# Mutational analysis of a nanobody designed against a response regulator receiver protein

The target is a response regulator receiver protein from Paraburkholderia, possibly one domain of a larger modular protein. The modelled site spans helical residues, a short strand, nearby loops and the C-terminal tail.

Target sequence: MFVILLVDDDTKFLLALRTVLEGEGYRVLSAPDGKIAVATAMQQRPDLIVTDWIMPRVDGVAFCRWLKSRPATDSIPVVMLSAALLPLPAEPPWNVFLRKPVSTERLLEVVASCLDERVRLFGPFTPARNESPVTAASVPQRTLPNEQRD

Starting nanobody: DVQLVESGGGLVQAGGSLRLSCAASGFTIRDATTYWGRQAPGKGREWVSGILSGSGRTAYASSVKGRFTISRDNAKNTLYLQMNNLKPEDTALYYCVKRGWEPIGDGEYILNNFYWGQGTQVTVSS

A model of the two together, with the target as the first chain:
């Protein structure tokens, strides 16, 4: 059973998301701000975190940077939610960025994808999207792996 | 523009050492999760080693643990793989990899993409 930590200062939103995620068979933990979220993540080691960006005391960005700085939590996938139009950093400290309001279907799809072993940061190297570097090759990138015929 | 350029491969006798380099541009190496992968002739790709953004925590495939060391030099924006006690089964094309972002519509993004270098050949003779 996967454990998901929800971090948001909106208690009604937390309850709605908890209901959805528990209905899918996840165990859900909640934190109302980044400070409590830090303590909860350190103690409980959740399998995935869904966090809001704008929160009192420790905001979502600061929380994510803290997670990535520590070996115990640096590989936990993070879904960042935001209602605001924000400039994204070049290398965000989260795995997914979704805009609020987020549909139930979209959130569940993203959560399942992040928990899939094929998107883990370490461990067996597998293609993120099957057809293995074909998707990567369609992005305007400098190089393809294994001299793929060139 | 993300660019990854590997170097340092070559022919070496079993038991020998090589140090591979991956010069990165278009991003700050410290802020990205990066890997070394390899592909032997006629085989699938194998993850070799990784280093996480932020923490810099490292991990290794069991076949190379204790013999290979991943590191980075943030000032040179370069990823390294020190390979010691090389074996013929280490013969492969070695390439560096960066995790990347994929847009999924409506200003939304997922970390679900990979940027690859062209690779550098390592050949270990018995």
């Amino acid at each position: 059973m996967f454990v998901i930590l929800l971090v948001d200062d909106d208690t009604k939103f937390l309850l709605a998301l908890r209901t959805v995620l528990e209905g899918e068979g996840y165990r859900v933990l909640s934190a109302p701000d980044g400070k409590i979220a830090v303590a909860t993540a350190m103690q409980q080691r959740p399998d995935l975190i869904v966090t809001d960006w704008i929160m009192p005391r420790v905001d979502g960005v600061a929380f994510c940077r803290w997670l990535k700085s520590r070996p115990a939590t640096d590989s936990i996938p993070v879904v960042m939610l935001s209602a605001a139009l924000l400039p994204l950093p070049a290398e965000p400290p989260w795995n997914v960025f979704l805009r609020k309001p987020v549909s139930t279907e979209r959130l569940l799809e993203v959560v399942a994808s992040c928990l899939d072993e094929r998107v883990r940061l370490f461990g067996p190297f597998t293609p993120a999207r099957n057809e293995s570097p074909v998707t990567a090759a369609s992005v305007p990138q400098r190089t393809l792996p294994n001299e793929q015929r060139d | 523009d993300v660019q990854l350029v590997e170097s340092g491969g070559g022919l070496v006798q079993a038991g020998g050492s090589l140090r591979l380099s991956c010069a990165a541009s278009g991003f700050t190496i410290r802020d990205a999760t990066t890997y070394w992968g390899r592909q032997a002739p006629g085989k699938g790709r194998e993850w070799v080693s990784g280093i996480l953004s932020g923490s810099g925590r490292t991990a290794y495939a069991s076949s190379v643990k204790g013999r290979f060391t991943i590191s980075r030099d943030n000032a040179k924006n370069t990823l390294y793989l020190q390979m010691n006690n090389l074996k013929p089964e280490d013969t492969a094309l070695y390439y560096c990899v960066k995790r990347g972002w994929e847009p999924i519509g409506d200003g939304e993004y997922i970390l679900n993409n990979f940027y690859w270098g062209q690779g550098t050949q390592v050949t270990v003779s018995s």

Numbering is sequential along each chain and follows no antibody scheme. All structures, and all gains or losses in binding, are computed rather than measured. Each design mutates the parent sequence, meaning the best one so far, and is compared with it. Mutations always refer to the nanobody.

## 1. A59F/E102D/E108T

The binding outlook for A59F/E102D/E108T is likely negative. In CDR3, E108 forms a salt bridge with target R106 and a hydrogen bond to the backbone of target R99; threonine replaces these with a hydrogen bond to R106. F59 gains packing on target F125 and P127, while D102 only grazes the target. The pose shifts, and the lost bridge may outweigh the gains.

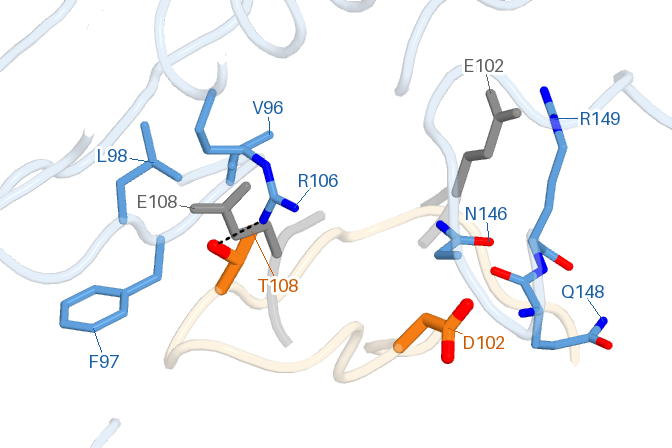
E108T and E102D (old side chains gray, new ones orange) are shown with target residues in blue, including L98, R106 and Q148. Here and below, any dashes link polar atoms that lie close in one sampled model; only those that persist from model to model count as bonds in the text.

## 2. L52N/N112V

With L52N/N112V, binding is predicted to deteriorate sharply, and no reliable complex emerges. L52 in CDR2 rests against target D74, L121 and F122, whereas N112 in CDR3 has no stable partner. A short, polar asparagine may cover that largely hydrophobic patch poorly.

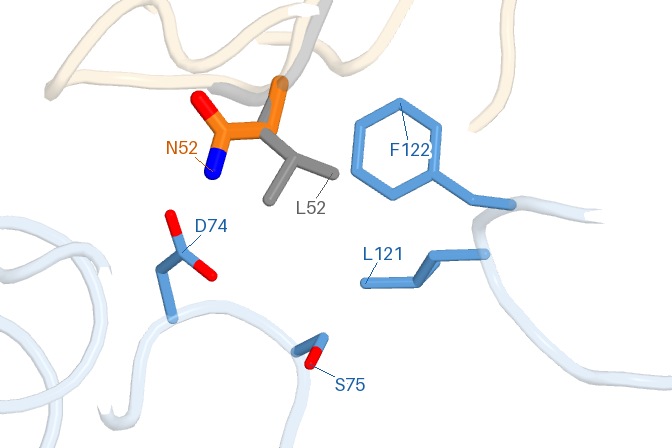
L52N is overlaid on the parent pose near target D74, L121 and F122.

## 3. G50A/I110F/N112S

Predicted binding under G50A/I110F/N112S is severely impaired, with the pose uncertain. Of these positions, only I110 has steady contact, against target V96. A phenyl ring may crowd the strand, although the other mutations could disturb loop shape.

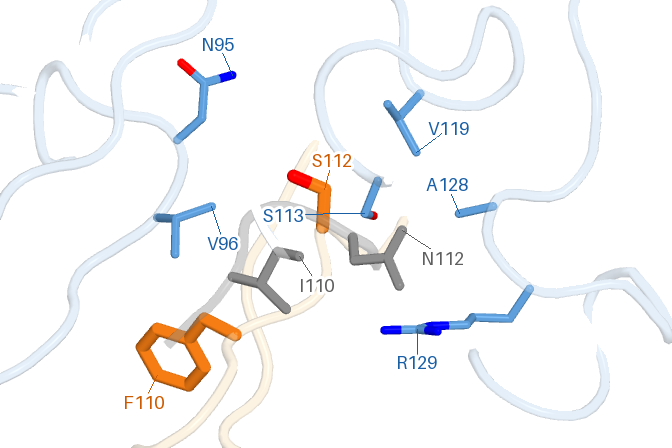
I110F and N112S are overlaid on the parent pose near target N95 and V96.

## 4. R57D/N113T

Set against the parent sequence, R57D/N113T has far inferior computed binding and cannot be placed confidently. R57 in CDR2 lies against target P71 and forms a salt bridge with target D74, so aspartate would probably turn attraction into repulsion. N113 has no consistent contact to lose.

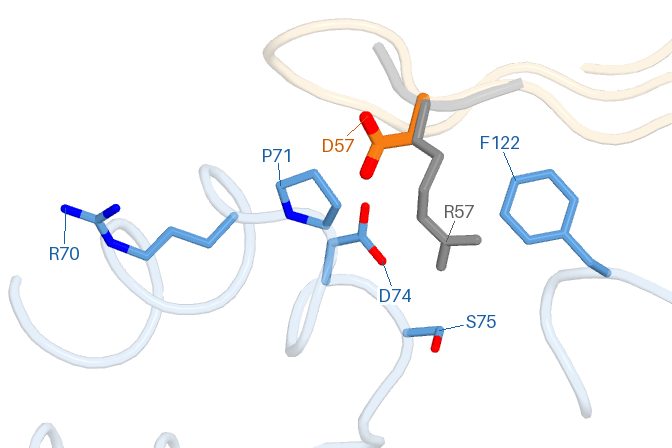
R57D is overlaid on the parent pose near target P71 and D74.

## 5. L52V/W101L

The outlook for L52V/W101L is likely very negative, and the binding mode is unresolved. W101 in CDR3 spreads its indole over target P92, W94 and N95. Both replacements stay hydrophobic but are smaller, suggesting that reach matters at one or both positions.

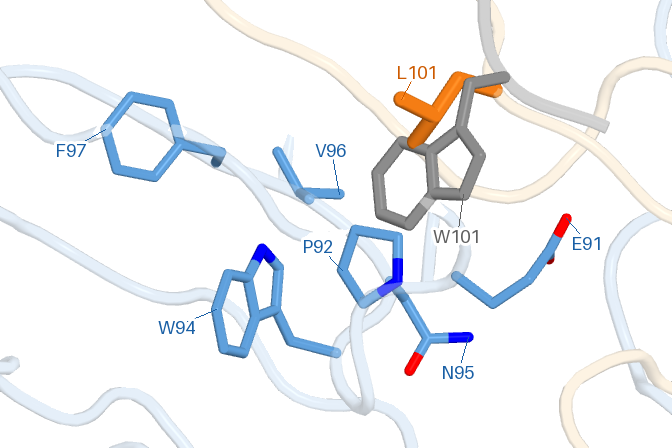
W101L is overlaid on the parent pose near target P92, W94 and N95.

## 6. R99A/E108W/N112D

With R99A/E108W/N112D, modelled binding deteriorates greatly and yields no dependable pose. Nanobody R99 only brushes target L121, and N112 has no steady contact. The clearest loss is again the charge of E108, which tryptophan cannot offer target R106.

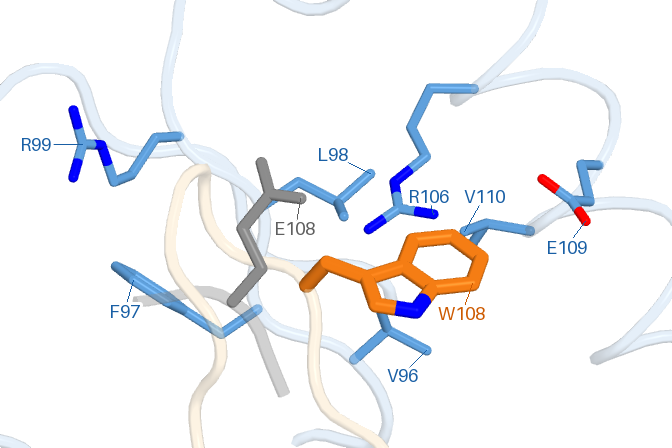
E108W is overlaid on the parent pose near target L98, R99 and R106.

## 7. I51V/L52A/N112H

Binding under I51V/L52A/N112H is predicted to be heavily impaired, leaving placement uncertain. I51 and N112 make no lasting contacts, so the simplest inference is that alanine at 52 cannot reach target L121 and F122. However, N112 also changes in designs 2, 3 and 6, and may have a structural role.

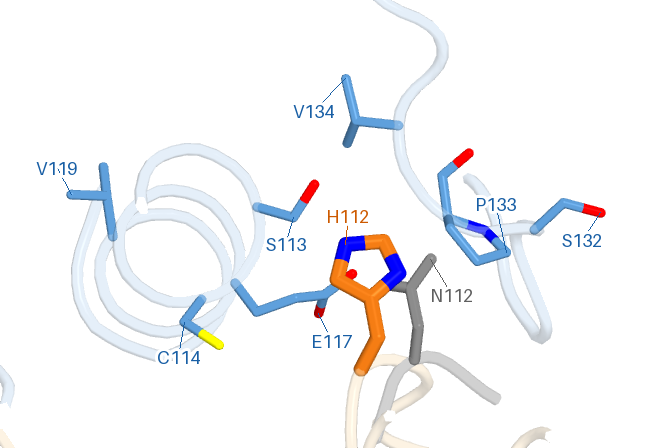
N112H is shown near target S113, E117 and V119.

## 8. L52R/G54L

The L52R/G54L variant has computed binding superior to that of the parent sequence. R52 gives up target L121 but keeps F122, reaches S75 and adds a salt bridge to D74. Its long chain apparently supplies packing as well as charge. Where G54 only skims target K68, leucine lies against R65, K68 and S69. The pose shifts, and both mutations are carried forward without separate evidence for either.

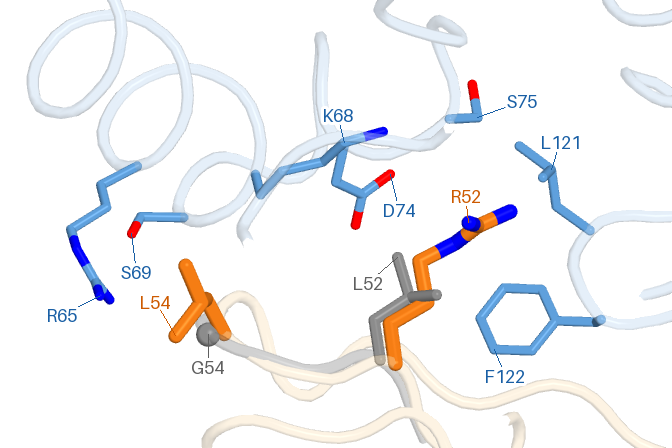
L52R and G54L are shown with target R65, K68, S69, D74 and F122.

## 9. D31H/T58S/A59P

The binding outlook for D31H/T58S/A59P is likely negative. H31 in CDR1 preserves packing on target E91, and position 58 has no steady contact before or after. Proline at 59 loses the alanine's contact with target F122, and framework W47 leaves target F125 as the pose shifts. Poorer coverage of these rings may explain the decline.

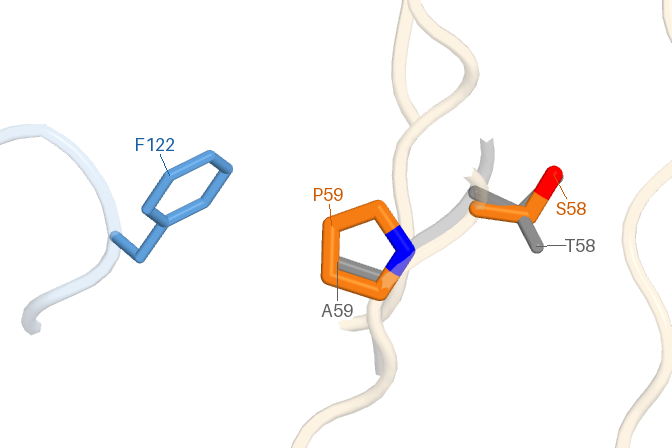
A59P and T58S are shown near target F122, with the parent overlaid on the new pose.

## 10. I51F/R57Y/E108L

With I51F/R57Y/E108L, binding is expected to deteriorate steeply, and no convincing complex forms. Neutral side chains remove the salt bridges from R57 to target D74 and from E108 to target R106, a plausible cause. Phenylalanine also adds bulk where I51 scarcely meets target F122.

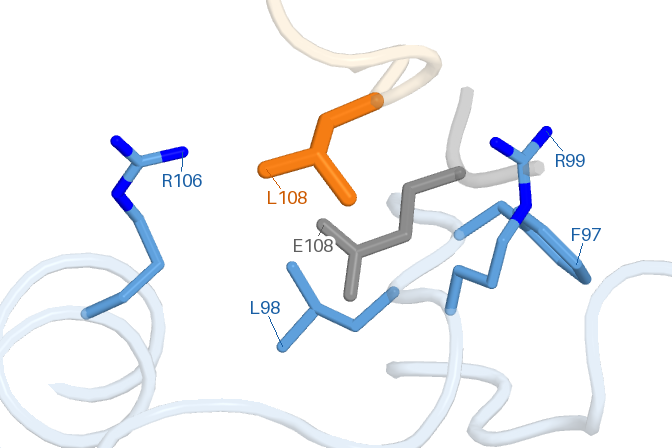
E108L is shown with target F97, L98, R99 and R106.

## 11. S55V/Y109G/L111D

Modelled binding under S55V/Y109G/L111D is greatly impaired, and the pose is different. V55 still packs on the target but loses the serine's hydrogen bonds to D74 and the K68 backbone. G109 keeps its backbone bond to target F97 but loses the tyrosine's packing on L88, P92 and F97 and its hydrogen bond to W94. An added hydrogen bond from D111 to target N95 apparently cannot compensate.

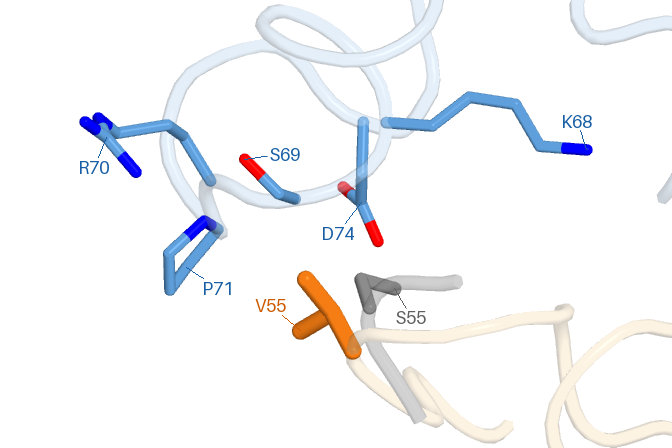
S55V is shown with target K68, S69, R70, P71 and D74.

## 12. R52S/Y109I

Against the parent sequence, R52S/Y109I has far inferior predicted binding and no trustworthy pose. Serine lacks the arginine's charge for target D74 and its reach toward F122. Isoleucine removes the flat ring that meets target L88, P92 and F97. Either loss could be responsible.

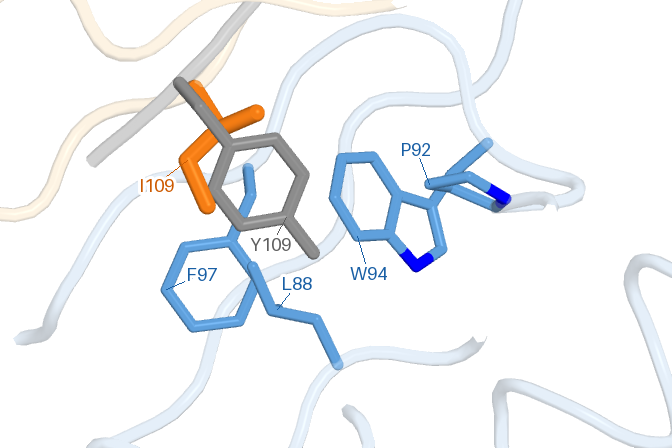
Y109I is shown with target L88, P92, W94 and F97.

## 13. Y109F/F114P

The outlook for Y109F/F114P is likely very negative, with the complex poorly defined. F109 retains the ring but has no hydroxyl to offer target W94. Proline removes the side chain that F114 lays on target F125 and may distort the base of CDR3, so the hydroxyl's importance remains unclear.

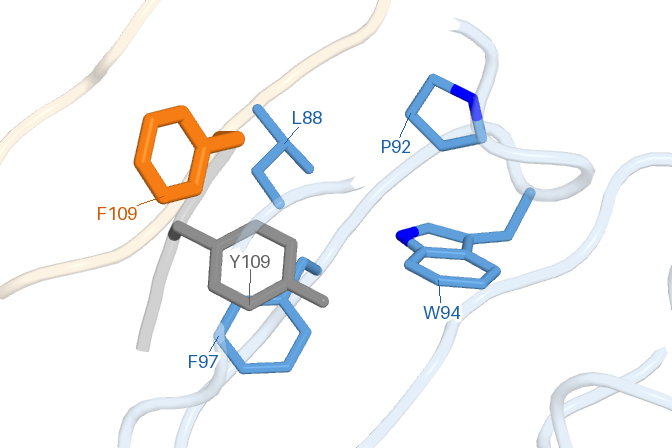
Y109F is shown with target L88, P92, W94 and F97.

## 14. D31E/T33I/S53E

With D31E/T33I/S53E, binding is predicted to improve over the parent sequence. The longer E31 still packs on target E91 and now forms a salt bridge with target R65. E53 gains contact with target K68, while position 33 still has no steady partner. The pose shifts, and R52 gains a hydrogen bond to the target D74 backbone but approaches the like-charged K68. Acidic side chains plausibly suit this basic helix. All three mutations are retained.

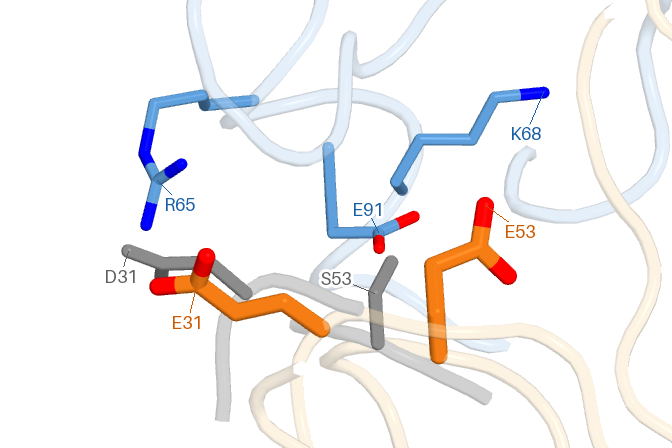
D31E and S53E are shown with target R65, K68 and E91.

## 15. R30S/Y35D/D106E

Predicted binding under R30S/Y35D/D106E is improved. Serine removes a positive charge close to target R65, probably easing repulsion. Position 35 touches target F125 as either residue, and position 106 only grazes target R99, so their contacts explain little. In the shifted pose, nanobody R99 bonds to the target G123 backbone, and W101 regains contacts with target W94 and N95 lost in design 14. This variant becomes the parent sequence.

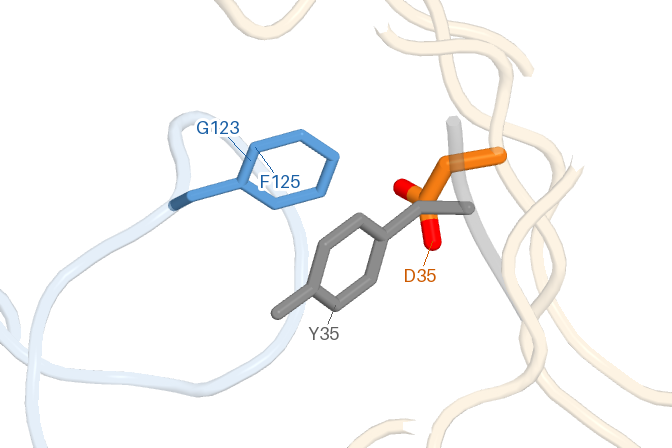
Y35D is shown with target G123 and F125.

## 16. E31D/D35Y/R52L

Set against the parent sequence, E31D/D35Y/R52L shows far inferior computed binding and no assured pose. These reversions shorten the side chain that reaches target R65, remove the salt bridge from R52 to target D74, and restore bulk beside target F125. All three residues are accommodated in the starting nanobody, so their effect appears to depend on the surrounding mutations.

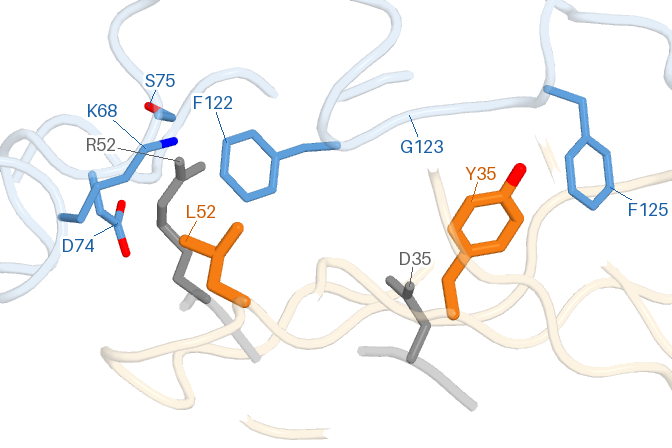
R52L and D35Y are shown with target K68, D74, F122 and F125.

## Best design and target preferences

The best sequence is design 15, which carries R30S/D31E/T33I/Y35D/L52R/S53E/G54L/D106E. It has a confidently modelled interface and is predicted to bind far better than the start.

Final nanobody: DVQLVESGGGLVQAGGSLRLSCAASGFTISEAITDWGRQAPGKGREWVSGIRELSGRTAYASSVKGRFTISRDNAKNTLYLQMNNLKPEDTALYYCVKRGWEPIGEGEYILNNFYWGQGTQVTVSS

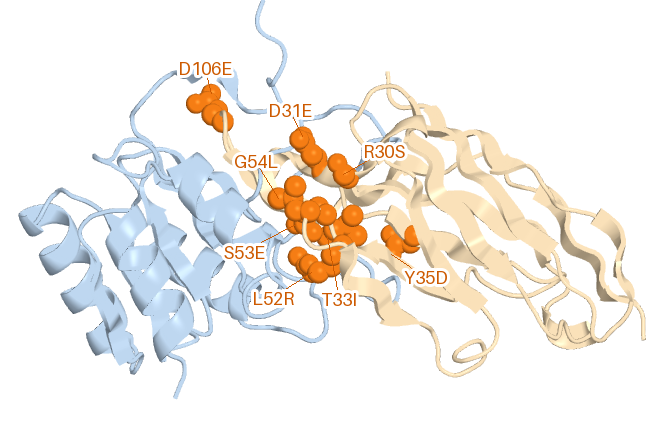
The final complex shows the target in pale blue, the nanobody in pale orange and side chains differing from the start as orange spheres.

Because mutations are always combined, individual preferences are inferences. The predictions favor charge matched to each patch: nanobody R52 and R57 at target D74, E31 at target R65, K98 at target E91, and E108 at target R106. They also favor serine at 55 for hydrogen bonding, with E53 and L54 against target K68.

Along the target strand, the favored CDR3 pairs the backbones of Y109 and L111 with target F97 and N95, sets I110 on target V96, and keeps large aromatic side chains at 101 and 109. Nanobody I33, W47, A59, F114 and W116 provide hydrophobic cover for target F122 and F125.

The predictions argue against short side chains at 52, loss of charge at 57 or 108, proline at 59 or 114, and a positive residue at 30. N112 is best left unchanged despite its lack of steady contacts, since every variant altering it is predicted to bind far worse.